# An antibody Fv against biotin carboxyl carrier protein

The binder covers a patch of the biotin carboxyl carrier protein of acetyl-CoA carboxylase where short strands meet a lysine-bearing turn and an acidic, proline-rich loop. All structures and binding effects described here come from computation, not experiment.

Target: MPRHEVVSPIPGVFYRRPDPDSPAFAEDGSTVTDDQTVGLVEVMKSFHQIQAGASGTLVEFLVGDEDEVDAGQPVAVVEIG

Starting Fv: VH: EVQLQESGPSLVKPSQTLSLTCSVTGDSITSADWNWIRKFPGNKLEYMGYISKDGSTLYNPSLESRISITRDTSKNQYYLQLNSVTTEDTATYFCARDSGFTGIYYWGQGTTLTVSS VL: QAVVTQESALTTSPGETVTLTCRSSTGASIAGVRMNWVQEKPDHLFTGLIGGIRYRVPGVPARFSGSLIGDKAALTITGAQTEDEAIYFCALWLDNHEVFGGGTKLTVL

Numbering is sequential along each chain. Binder residues are marked VH or VL.

## The lysine turn and the proline-rich loop

The first design is VL Y55->L/W93->L. The tyrosine lies along target D19, P20 and D21, while the tryptophan covers target K45 and hydrogen-bonds to S46. The result is a much poorer predicted binder with no reliable pose. Losing broad ring surfaces may be the cause, though the swaps are not separated here.

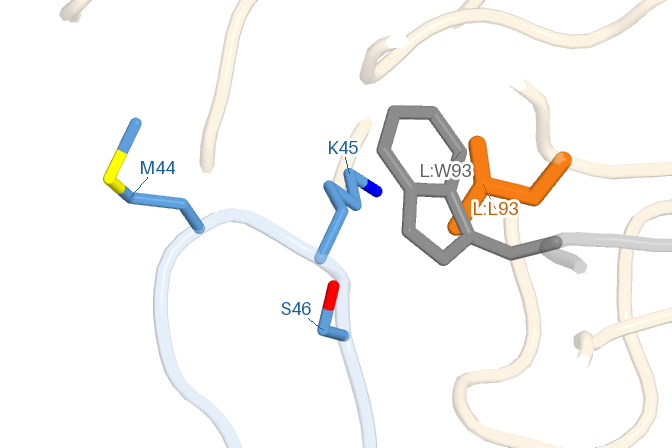
VL W93->L beside target M44, K45 and S46, with the old side chain gray, the new one orange and the target blue. Each close-up shows one of several predicted models, with close polar atoms joined by dashes; only those that persist from model to model count as bonds in the text.

VH F101->S replaces a ring touching target Y15, R17 through P20, and F47. This too is a far poorer predicted binder, and its placement is uncertain. Serine is probably too small to span that surface.

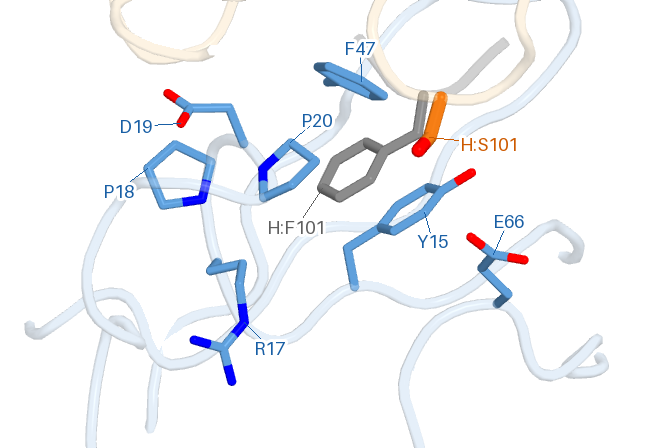
VH F101->S with target Y15, R17 through P20, F47 and E66.

## The light-chain edge

In VL A31->I/I53->R, the alanine grazes target P18 and F25, and the old isoleucine makes a backbone hydrogen bond to target D19. The pair gives a much poorer predicted binder without a dependable pose, leaving no contacts to explain it.

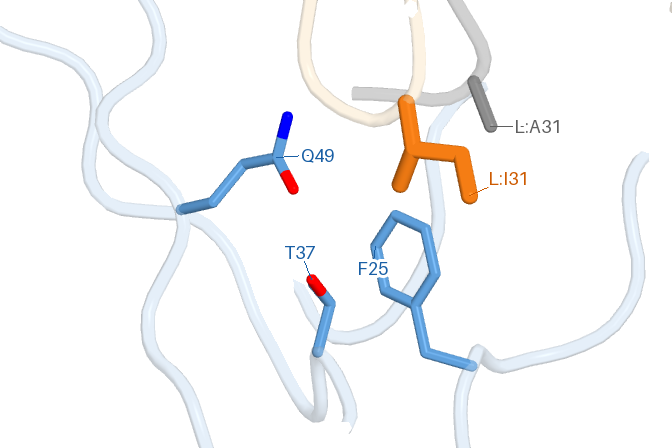
VL A31->I overlaid on the starting pose, near target F25, T37 and Q49.

VH G100->K with VL A31->I combines that same alanine swap with one at a glycine lacking steady target contact. This design is a better predicted binder and becomes the current lead. VL I31 rests against target F25 and makes a backbone hydrogen bond to Q49, while VH K100 only brushes target E42. Added hydrophobic contact may help, but neither swap can be credited alone. The result does cast suspicion on VL I53->R in the previous design.

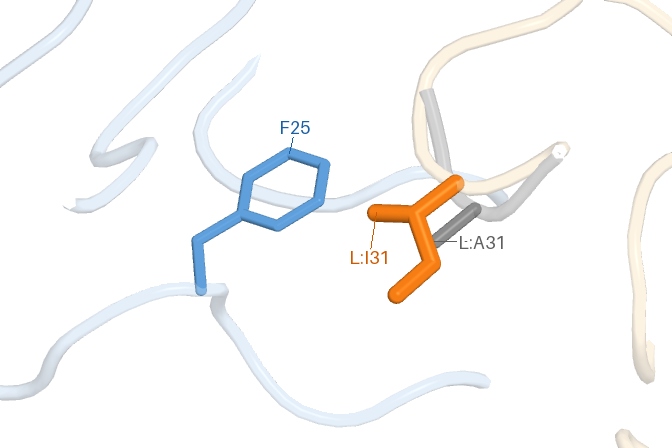
VL A31->I next to target F25.

VL G32->F puts a ring where glycine skims target L40, F47 and Q49. A better predicted binder results, and the swap joins the current lead. The phenylalanine meets target F25, T37 and Q49, likely filling space that glycine leaves open. Its neighbor VL I31 gains target P18 but loses the bond to Q49.

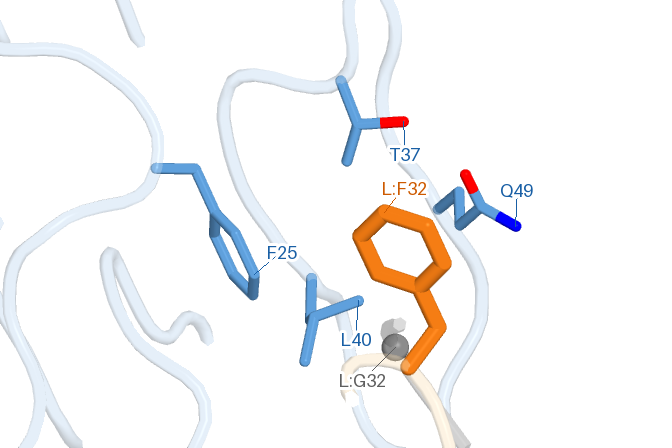
VL G32->F among target F25, T37, L40 and Q49.

VL F32->Q/R54->I exchanges that ring along with an arginine that touches target D21 and hydrogen-bonds to D19 and S22. The design is a far poorer predicted binder and has no trustworthy pose. Either the lost aromatic surface or the lost positive charge beside the acidic loop could be responsible.

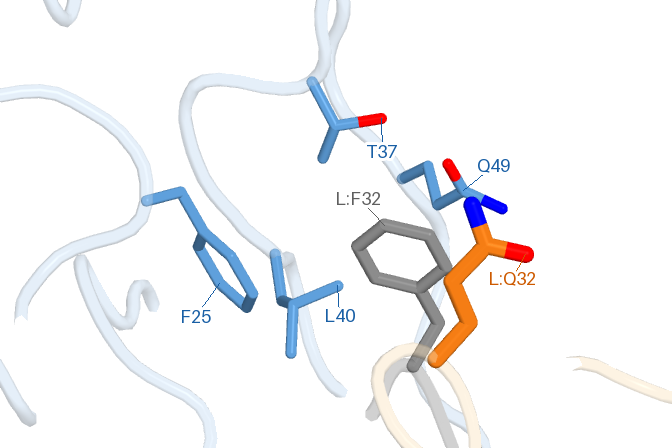
VL F32->Q overlaid on the lead's pose, near target F25, T37, L40 and Q49.

## Around target K45 and P20

VH N35->W enlarges a residue in marginal contact with target K45. It makes a poorer predicted binder. The tryptophan does press against the lysine, but its bulk may disturb the polar surroundings that suit a charged amine.

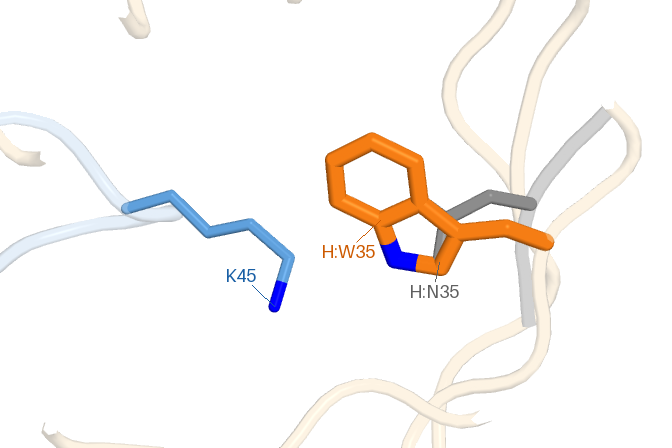
VH N35->W beside target K45.

VL Y55->L now appears alone, removing the ring from target D19, P20 and D21. The outcome is a much poorer predicted binder that cannot be placed with confidence. Aromatic rings stack well on proline, which leucine probably cannot match. This swap may suffice to explain the first design too.

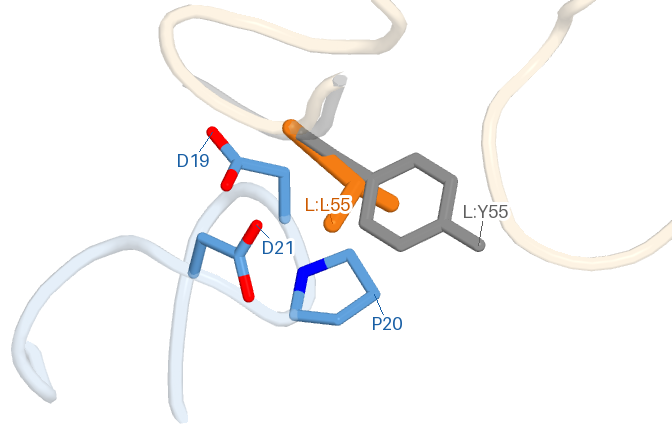
VL Y55->L overlaid on the lead's pose, by target D19, P20 and D21.

VH D33->G removes a salt bridge partner of target K45. The design is about as good a predicted binder as the current lead, which stays. The glycine makes no steady contact, but VH N35 and VH Y47 now hydrogen-bond to the lysine, perhaps compensating.

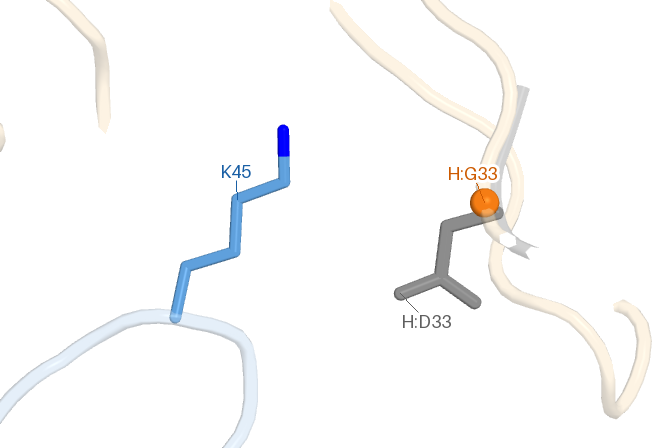
VH D33->G near target K45.

## The CDR-H3 contacts

VH F101->L alters a ring that, in the current lead, touches target Y15, R17, D19, P20, D65 and E66. This is a far poorer predicted binder. Leucine keeps Y15, D19 and P20 and picks up P18 and F47, but no longer touches R17, D65 or E66. Hydrophobicity alone seems insufficient.

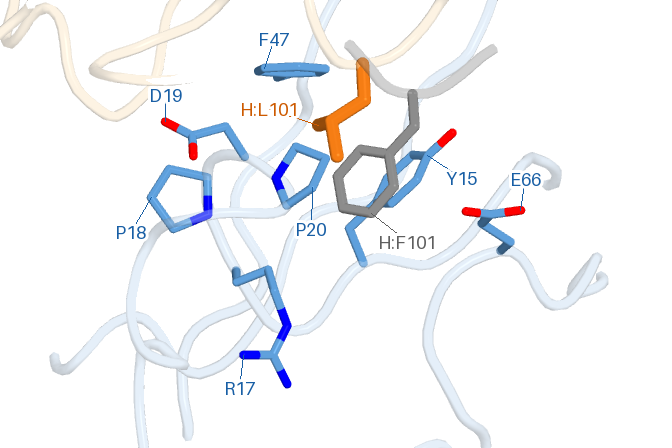
VH F101->L with target Y15, R17 through P20, F47 and E66.

VH F101->R trades the same contacts for a long, charged side chain. As a predicted binder it is roughly level with the current lead, and phenylalanine is kept. Arginine touches target Y15, D19 and P20, hydrogen-bonds to the backbone of R17 and P18, and forms a salt bridge with E66. Its reach and flat end may supply what serine and leucine lack.

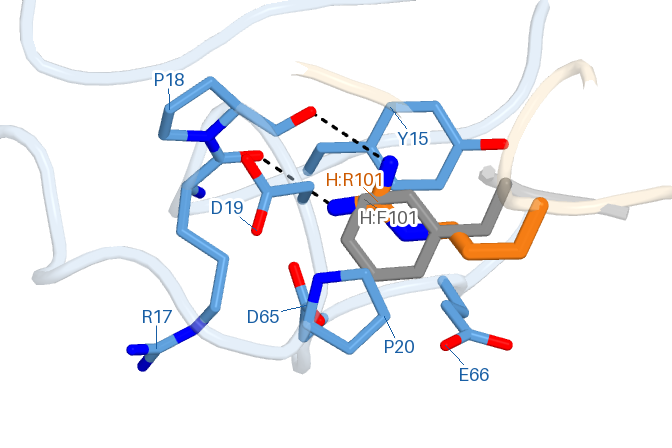
VH F101->R with target Y15, R17 through P20, D65 and E66.

VH D98->G deletes the other salt bridge to target K45. The design is a much poorer predicted binder, with no reliable pose. This aspartate appears to be the lysine's more important partner, although glycine might also loosen the CDR loop.

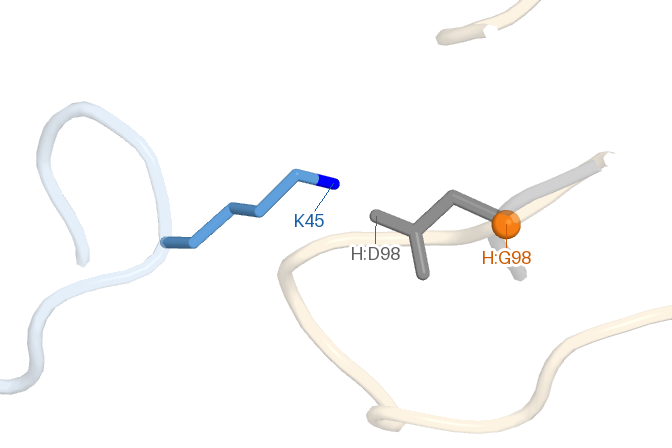
VH D98->G overlaid on the lead's pose, near target K45.

## The rim of the interface

VL V33->Y enlarges a side chain that just reaches target F47. It yields a far poorer predicted binder. Tyrosine contacts F47 no better, and the hydrogen bond from VL N96 to target S46 disappears, among other contacts. The ring may be displacing neighboring loops.

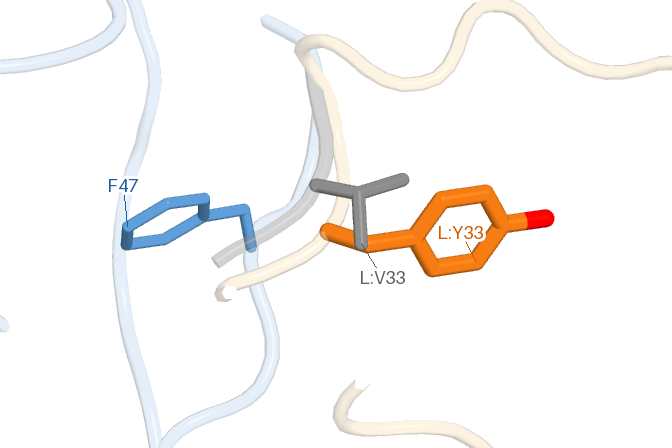
VL V33->Y near target F47.

VH L58->I reshapes a side chain resting on target M44. It is neither a better nor a poorer predicted binder to any clear degree, so leucine stays. Isoleucine keeps the contact, suggesting that either hydrophobic shape suits the methionine.

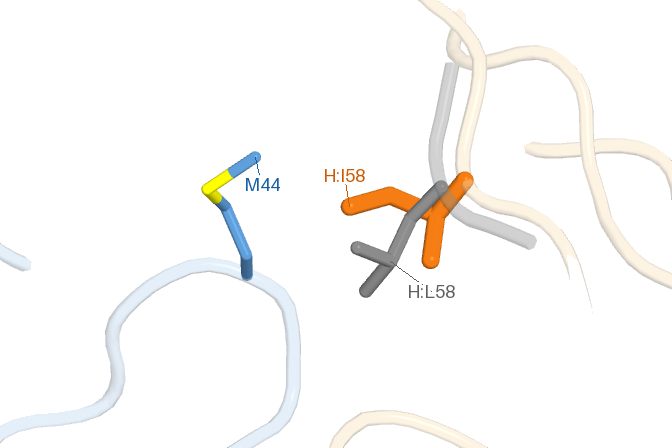
VH L58->I against target M44.

VH S56->R with VL F32->I changes a serine without steady target contact and the ring on target F25, T37 and Q49. Together they make a much poorer predicted binder. The arginine finds no partner, while the isoleucine touches target L40 and Q49 but misses F25 and T37. Losing the ring is a plausible cause, though the arginine cannot be excluded.

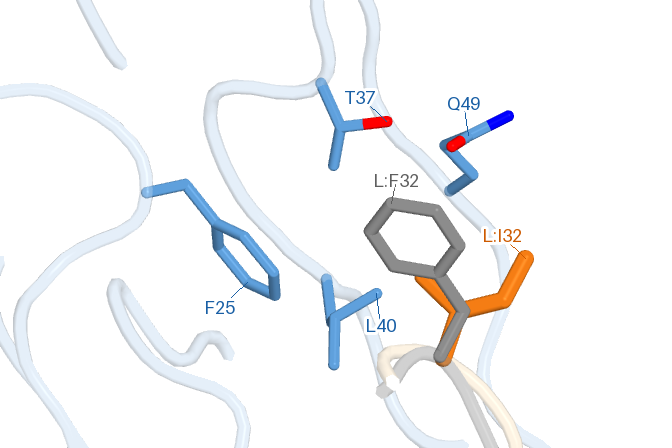
VL F32->I among target F25, T37, L40 and Q49.

VH S99->E adds a negative charge where serine has no lasting target contact. The design is a better predicted binder and becomes the current lead. Glutamate makes no steady contact either. VH F101 gains a backbone hydrogen bond to target Y15 and VH D33 lies against K45, while VL R34 loses its salt bridge to target E42. The contacts do not settle the reason, but an indirect effect on CDR-H3 is possible.

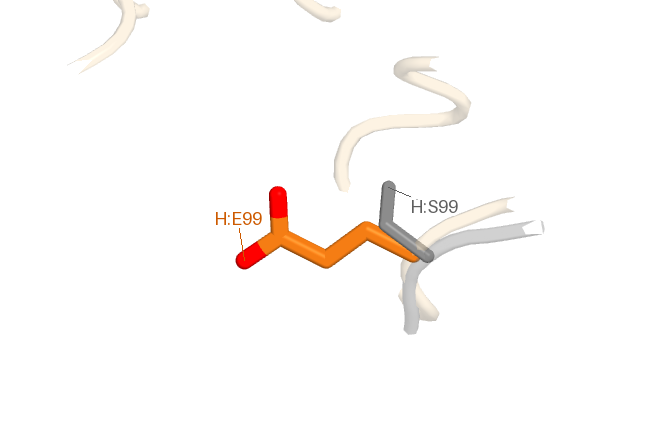
VH S99->E, with no target residue close enough to draw.

## What this target wants

The best design carries VH S99->E/G100->K and VL A31->I/G32->F. It is a far better predicted binder than the starting Fv, with a confidently modelled interface.

Final Fv: VH: EVQLQESGPSLVKPSQTLSLTCSVTGDSITSADWNWIRKFPGNKLEYMGYISKDGSTLYNPSLESRISITRDTSKNQYYLQLNSVTTEDTATYFCARDEKFTGIYYWGQGTTLTVSS VL: QAVVTQESALTTSPGETVTLTCRSSTGASIIFVRMNWVQEKPDHLFTGLIGGIRYRVPGVPARFSGSLIGDKAALTITGAQTEDEAIYFCALWLDNHEVFGGGTKLTVL

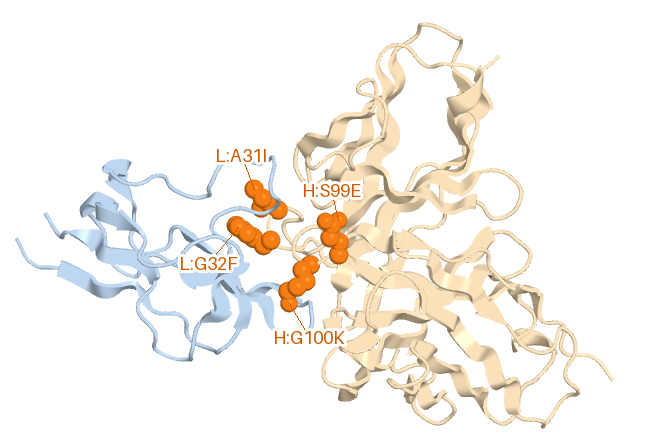
The final complex, target pale blue and binder pale orange, with changed side chains as orange spheres.

The predictions favor an acidic partner for target K45 at VH 98, with VH D33 more dispensable. The proline-rich loop is best served by an aromatic ring at VL 55 and a large, flat-ended side chain at VH 101, either phenylalanine or arginine. Around target F25, they favor phenylalanine at VL 32, alongside isoleucine at VL 31. Away from the main contacts, glutamate at VH 99 helps, and lysine at VH 100 accompanies a predicted gain.

VL W93 on the lysine turn and VL I53 and R54 by the acidic loop seem worth keeping, though each is changed only in a pair. The predictions argue against leucine at VL 55 or VH 101, serine at VH 101, glycine at VH 98, and bulky rings at VH 35 or VL 33.